User: The target is large ribosomal subunit protein bL33m.

Target sequence: MFLTTVNLAAKAKSKYILVQLVSAAGTGYTANRVRLRLAEKLVMLKHDPIVNKHVLFHEKKKIRSV

Starting minibinder sequence: SIVEAFIEDAFDQMRELAPPGSRNGRIVRRNIARFRGLPPTLRNFIDMADALLAEVDPDDAALVMLIEVDREQAERMLNQ

Predicted structure:
């Protein structure tokens, strides 16, 4: 009975997530990026103001979703 | 500076999420232009974020999420 259509109804999953990108320079500097939830994890060149260089940033974790 | 880099990253992402031909794109760009006439401080960024949240289409979930999270981060940085 509690396994009715209500219990089996899937919640709509979020379309977008906000993820934390971390500088590969090891400075602890981070930046955020919105991506589609189903897209591949981000790796991108970005400016790290602590070392004043463009370095790779790698996606670390999800911060929020909608 | 770290503050200025944070602000520019936020602007880049807002422009990406709100194309220039869209209503929200015009709102974002107008508010960025207004901000550039002010000192680039965390307080002024928070005030702009609040104005943006009042003006943008609340159904644009990705843009609203971005602005809210960046506002929260600016608050954390301001309180350090």
């Amino acid at each position: 009975m509690f396994l009715t259509t209500v219990n089996l109804a899937a919640k709509a999953k979020s379309k977008y997530i906000l993820v934390q990108l971390v500088s590969a320079a090891g400075t602890g500097y981070t930046a955020n990026r919105v991506r589609l939830r189903l897209a591949e994890k981000l790796v991108m060149l970005k400016h790290d103001p602590i070392v004043n260089k463009h370095v790779l940033f790698h996606e670390k974790k999800k911060i929020r979703s909608v | 500076s770290i503050v200025e880099a944070f602000i520019e990253d936020a602007f880049d992402q807002m422009r990406e999420l709100a194309p220039p031909g869209s209503r929200n794109g015009r709102i974002v760009r107008r508010n960025i232009a207004r901000f550039r006439g002010l000192p680039p401080t965390l307080r002024n960024f928070i005030d702009m974020a609040d104005a943006l949240l009042a003006e943008v289409d609340p159904d644009d979930a990705a843009l609203v999420m971005l602005i809210e999270v960046d506002r929260e981060q600016a608050e954390r940085m301001l309180n350090q």

Advisor: All structures and outcomes here are computed predictions, untested by experiment.

User: Would Asp9→Glu with Met65→Phe be a step backward for this binder?

Advisor: Yes, predicted binding worsens sharply, and no reliable pose emerges. In the starting design, our first reference, Asp9 in helix 1 forms a salt bridge with target Lys46. Met65 in helix 4 nestles among target Tyr16, Ile17, Leu18, Val34, Arg64, Ser65 and Val66. A rigid ring may not fit where flexible methionine does, though the longer acid could also contribute.

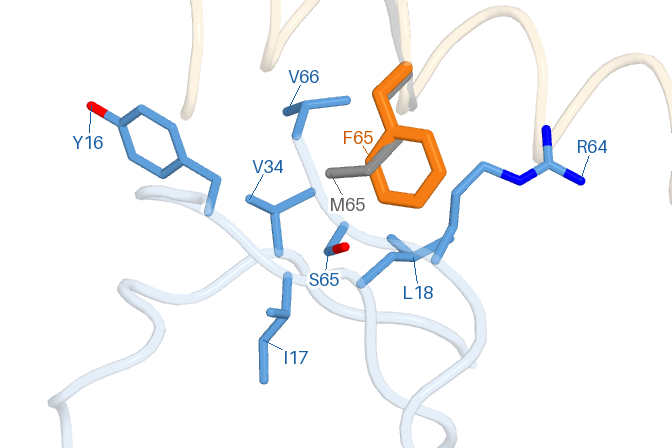
Met65→Phe overlaid on the earlier pose near target Tyr16, Leu18 and Val34, with the old side chain gray, the new one orange and target residues blue. Each close-up shows one of several predicted models, with close polar atoms joined by dashes; the text follows the consensus of the predictions, so the two can differ.

User: What's the likely effect of Ile2→Val with Ala61→Val?

Advisor: Likely no real change, so the reference stays. In helix 1, shortening residue 2 shifts its contact from target Ile50 to Pro49. In helix 4, Val61 keeps alanine's contact with target Val66 and adds Tyr16, without apparent net benefit.

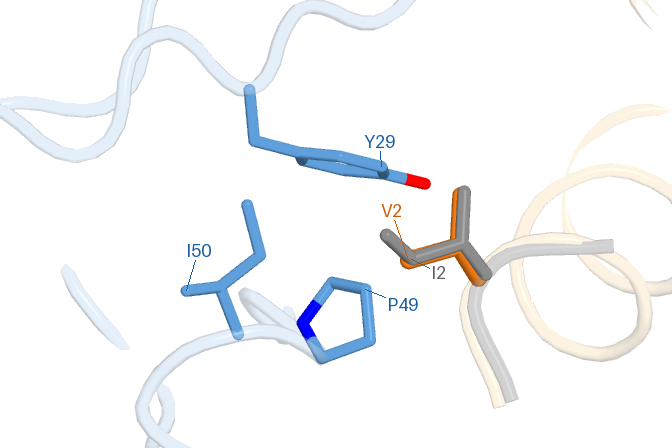
Ile2→Val near target Tyr29, Pro49 and Ile50.

User: Does Leu17→Tyr weaken or strengthen the binder's predicted grip?

Advisor: It weakens it greatly, leaving no dependable modelled pose. Leu17 in helix 1 rests against target Val34, a nonpolar pairing that may have no room for tyrosine's ring and hydroxyl.

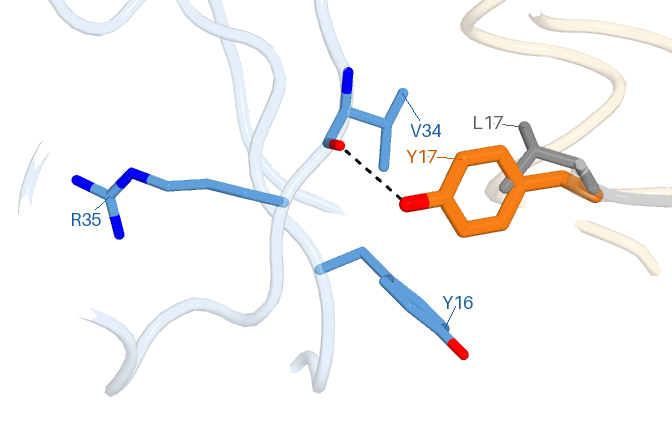
Leu17→Tyr near target Tyr16, Val34 and Arg35.

User: Comment on whether Ile2→Val with Val69→Ile favours or disfavours predicted binding.

Advisor: It strongly disfavours predicted binding, and the binder's placement becomes uncertain. In the reference, Ile2 touches target Ile50, while Val69 in helix 4 lies against target Leu18 and Arg64. Val2 is tolerated in the earlier pair, so suspicion falls on Ile69.

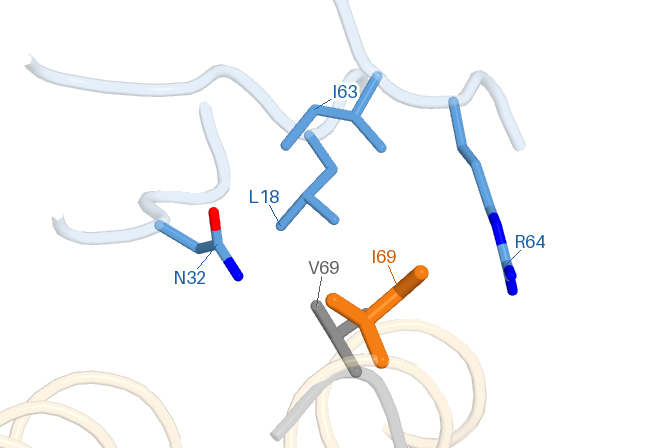
Val69→Ile near target Leu18, Asn32, Ile63 and Arg64.

User: Does Ile2→Trp with Val69→Trp weaken the modelled interaction?

Advisor: Yes, the modelled interaction weakens. Trp2 keeps target Ile50 and adds Tyr29, while Trp69 keeps target Leu18 and Arg64 and adds Asn32 and Ile63. Touching more residues need not mean fitting better, and either bulky ring could be responsible.

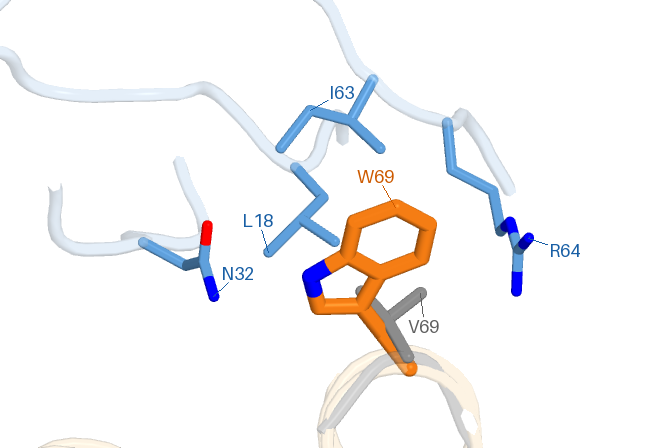
Val69→Trp near target Leu18, Asn32, Ile63 and Arg64.

User: Would Phe11→Met with Leu52→Ile be a step backward?

Advisor: No, it is a predicted step forward, and this mutant becomes the reference. Neither position, in helices 1 and 3 respectively, touches the target consistently before or after, so contacts don't explain the gain. The binder's own packing may change.

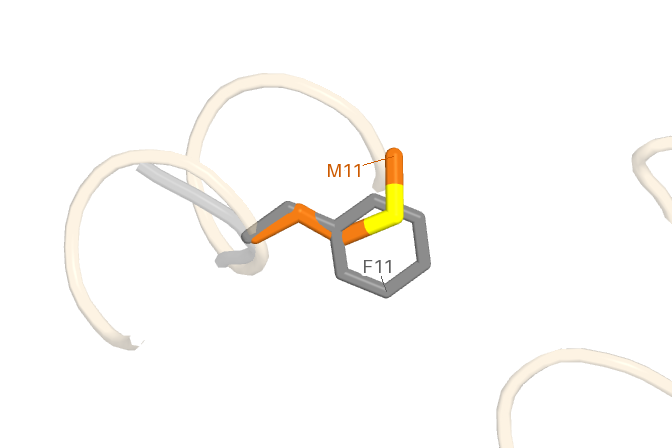
Phe11→Met, with no target residue close enough to draw.

User: What's the likely effect of Ala62→Thr with Val69→Ile?

Advisor: Likely a large loss in binding, with no trustworthy pose. Ala62 in helix 4 normally meets target Tyr16, and branched threonine might crowd it. Ile69, replacing the valine against target Leu18 and Arg64, again accompanies a steep drop, though it is never tested alone.

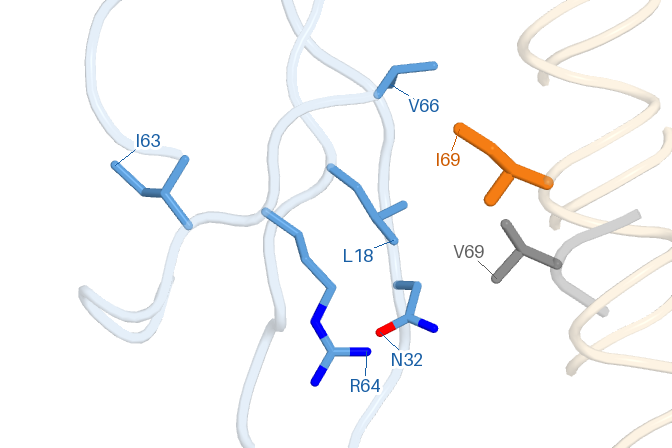
Val69→Ile near target Leu18, Asn32, Ile63, Arg64 and Val66.

User: Does Ala61→Gly with Gln73→Lys weaken or strengthen the predicted grip?

Advisor: It strengthens the predicted grip, and both mutations join the reference. Gly61 only grazes target Val66, which alanine lies against. Further along helix 4, Gln73 has no lasting target contact, whereas Lys73 reaches the backbone of target Thr30 with a hydrogen bond. Binder Gln13 also gains hydrogen bonds to the backbone of target Asn32 and Val34. These bonds may help, but neither mutation can take sole credit.

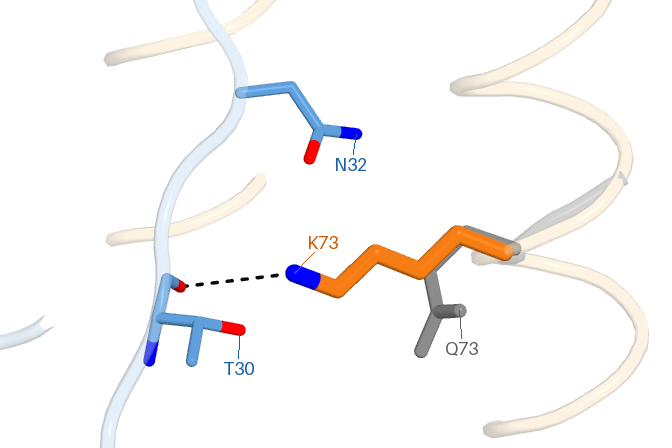
Gln73→Lys near target Thr30 and Asn32.

User: Comment on whether Gln13→Met with Met65→Arg favours or disfavours predicted binding.

Advisor: It heavily disfavours predicted binding, and no convincing pose remains. Gln13 in helix 1 leans on target Arg33, and methionine's side chain cannot replace its hydrogen bonds to the target backbone. Arg65 would bring a charge into the largely nonpolar site around target Leu18 and Val34. Either could be costly.

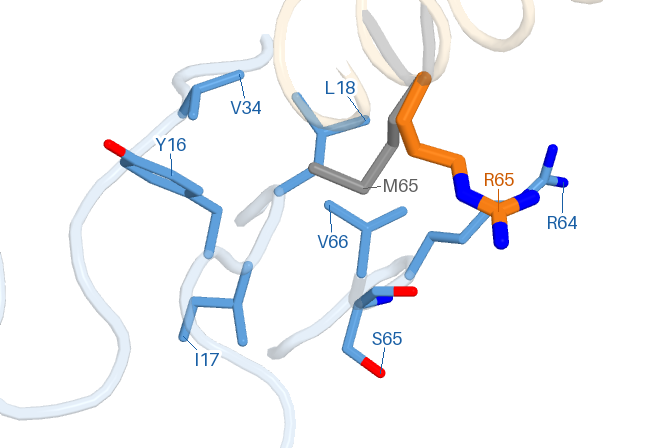
Met65→Arg overlaid on the earlier pose near target Tyr16, Leu18, Val34 and Arg64.

User: Does Ala62→Tyr weaken the modelled interaction?

Advisor: Yes, it weakens the modelled interaction severely, and the pose becomes unreliable. Alanine's methyl group sits against target Tyr16. This single mutation suggests there is little spare room there, consistent with the earlier threonine mutant.

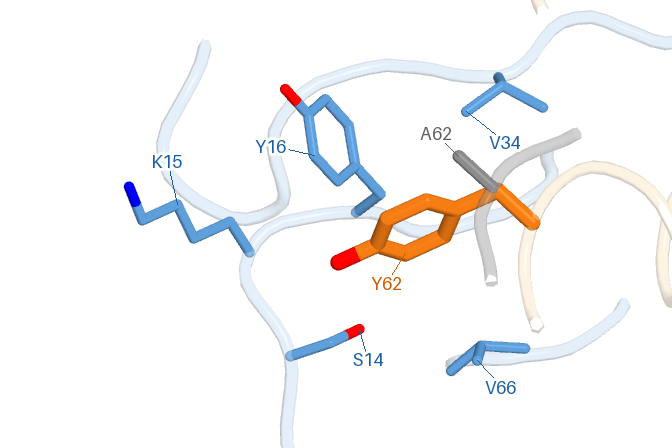
Ala62→Tyr near target Lys15, Tyr16, Val34 and Val66.

User: Would Glu16→Tyr be a step backward?

Advisor: No, predicted binding improves, making this the new reference. Binder Glu16 in helix 1 forms a salt bridge with target Arg33, while its replacement has no persistent target contact. Binder Asp9 now pairs with Arg33, and Gln13 loses both hydrogen bonds to the target backbone. Perhaps Asp9 is the better partner for that arginine, but the contacts don't fully explain the gain.

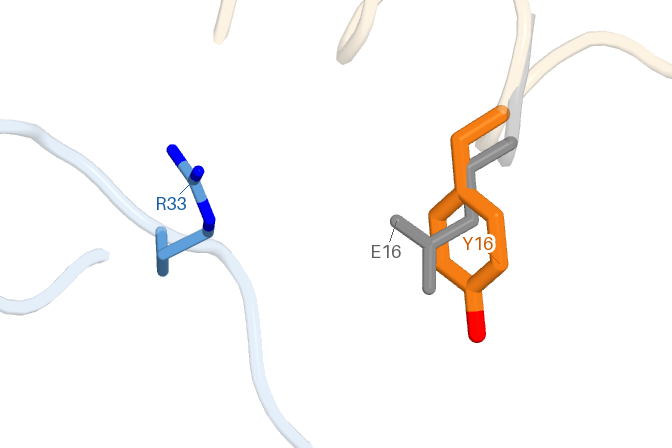
Glu16→Tyr near target Arg33.

User: What's the likely effect of Asp70→Ser?

Advisor: Likely no real change, so Asp70 stays. This helix 4 residue makes a hydrogen bond to target Asn32, and the shorter serine makes no consistent contact. The bond seems dispensable, perhaps because water can replace it.

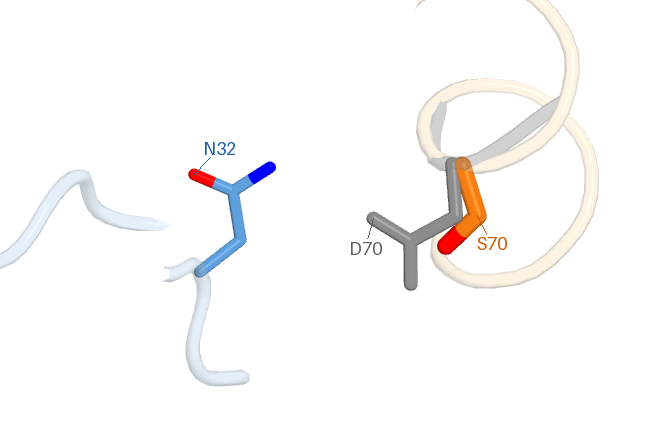
Asp70→Ser near target Asn32.

User: Does Gln13→Asp with Asp70→Glu weaken or strengthen the predicted grip?

Advisor: It weakens the predicted grip considerably. Asp13 keeps glutamine's contact with target Arg33 and adds a salt bridge, while Glu70 retains the hydrogen bond to target Asn32 and also presses against it. However, binder Asp9 loses Arg33 and gains a hydrogen bond to target Tyr29. Competition between the acids for Arg33 is plausible, though Glu70 may contribute.

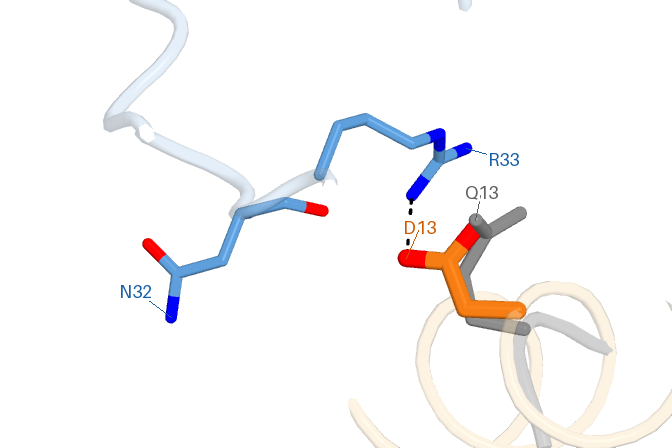
Gln13→Asp near target Asn32 and Arg33.

User: Comment on whether Glu72→Arg with Lys73→Arg favours or disfavours predicted binding.

Advisor: It disfavours predicted binding. Glu72 in helix 4 forms a salt bridge with target Arg64, and Arg72 puts a positive charge there instead. Arg73 keeps the hydrogen bond to target Thr30's backbone and adds another to that residue, so repulsion at 72 is the likelier cause.

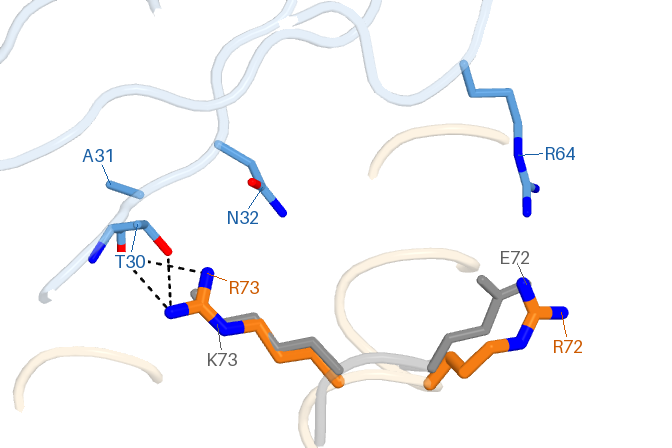
Glu72→Arg and Lys73→Arg near target Thr30, Asn32 and Arg64.

User: Does Met65→Arg with Lys73→Met weaken the modelled interaction?

Advisor: Yes, the modelled interaction is far weaker, with no credible pose. Met73 lacks the amine that bonds to target Thr30, and Arg65 again replaces the binder's most extensively packed residue with a charged one. Every mutant altering Met65 loses its pose, although each carries a second mutation.

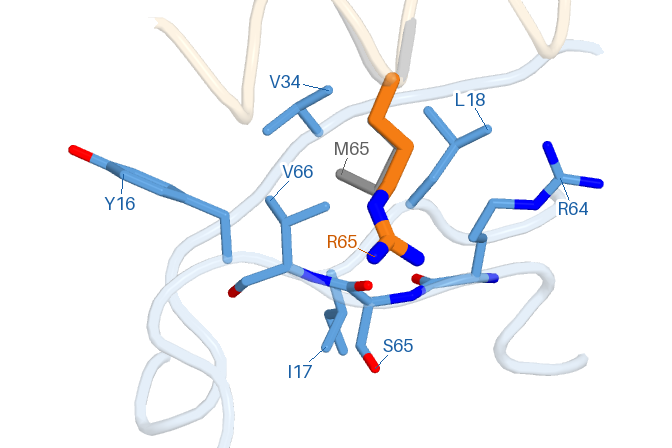
Met65→Arg overlaid on the earlier pose near target Tyr16, Leu18, Val34 and Arg64.

User: Would Val69→Asp be a step backward?

Advisor: Yes, predicted binding worsens. Asp69 still touches target Leu18, forms a salt bridge with Arg64 and gains a hydrogen bond to Asn32, which binder Asp70 loses. These polar contacts apparently fail to repay the cost of placing a charge against leucine.

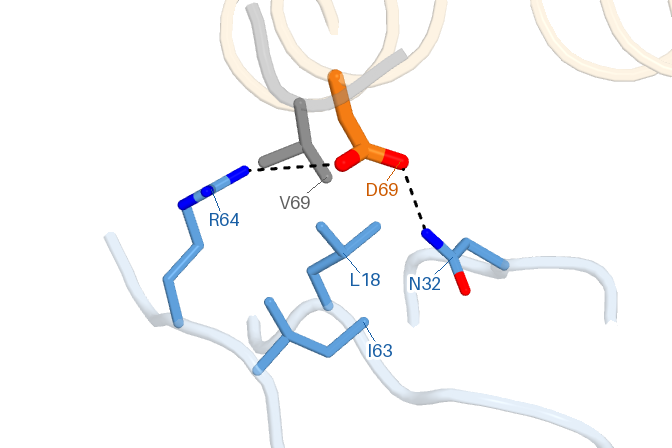
Val69→Asp near target Leu18, Asn32, Ile63 and Arg64.

User: What's the likely effect of Ser1→Ile with Leu17→Gln?

Advisor: Likely a loss in binding. At the binder's N-terminus, Ile1 settles against target Pro49, which serine only brushes. Gln17 still meets target Val34, but binder Met65 no longer does. A polar amide may unsettle this nonpolar cluster, though the two mutations aren't separated.

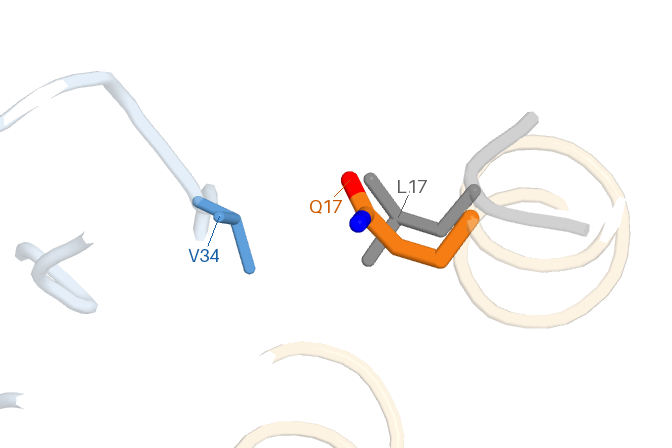
Leu17→Gln near target Val34.

User: Does Ser1→Gly weaken or strengthen the predicted grip?

Advisor: Neither, the predicted grip is essentially unchanged, and the reference stands. Both residues merely skim target Pro49, so serine's side chain appears to contribute little.

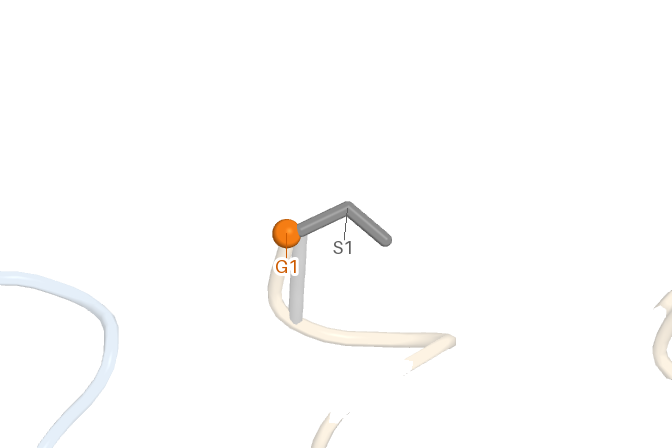
Ser1→Gly, with no target residue close enough to draw.

User: Comment on whether Val69→Phe with Lys73→Gln favours or disfavours predicted binding.

Advisor: It disfavours predicted binding. Like tryptophan, Phe69 extends beyond target Leu18 and Arg64 to Asn32 and Ile63, while Gln73 gives up the hydrogen bond to target Thr30. Either could matter. Size alone cannot explain position 69, since the aromatic mutants keep a pose and the isoleucine mutants do not.

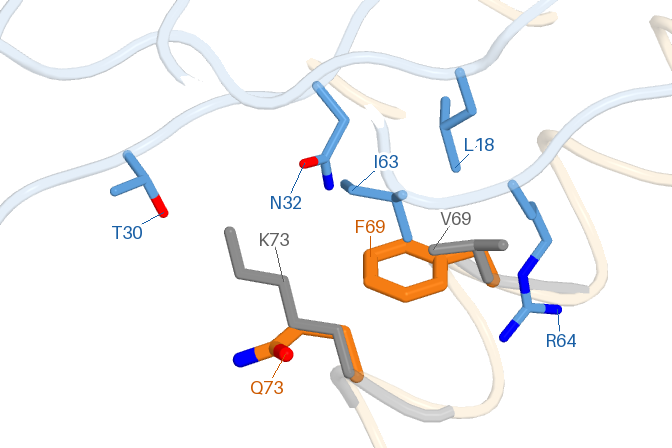
Val69→Phe and Lys73→Gln near target Leu18, Thr30, Asn32, Ile63 and Arg64.

User: Which design comes out best, and what does this target want from a binder?

Advisor: The best carries Phe11→Met, Glu16→Tyr, Leu52→Ile, Ala61→Gly and Gln73→Lys. It is predicted to bind far better than the start, with a confidently modelled interface.

Final sequence: SIVEAFIEDAMDQMRYLAPPGSRNGRIVRRNIARFRGLPPTLRNFIDMADAILAEVDPDDGALVMLIEVDREKAERMLNQ

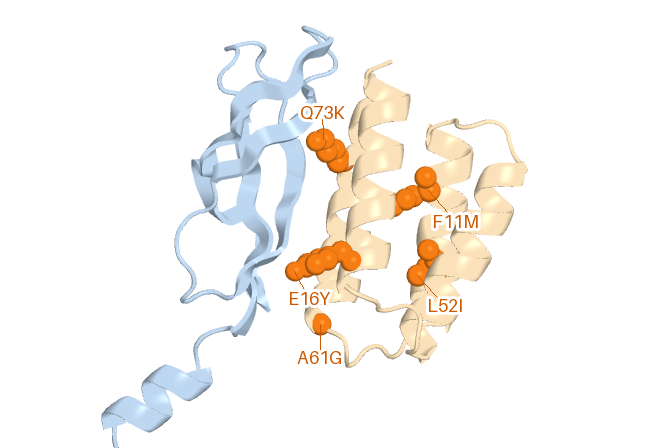
The final complex, with the target pale blue, the binder pale orange and side chains that differ from the start as orange spheres.

The predictions favour a closely fitted nonpolar core against the target's strands. On the binder, that means flexible Met65 among target Tyr16, Leu18, Val34 and their neighbours, small Ala62 against target Tyr16, compact Val69 against target Leu18 and Arg64, and Leu17 and Leu66 on target Val34. At the edge, binder Ile2 and Ala5 cover the target's loop residues Ile50 and Pro49.

Around this core, they favour well-placed polar partners: binder Asp9 for target Arg33 and Lys46, neutral Gln13 against target Arg33, acidic Glu72 for target Arg64, and Lys73 donating a hydrogen bond to target Thr30's backbone. Binder positions 1 and 70 appear more forgiving.

They argue against rings at binder positions 17 and 62 and a charge at 69. On evidence from paired mutations, they also discourage replacing Met65, enlarging Val69, or putting an acid at 13 or a positive charge at 72. Extra contacts alone are a poor guide, since several mutants gain them while predicted binding falls.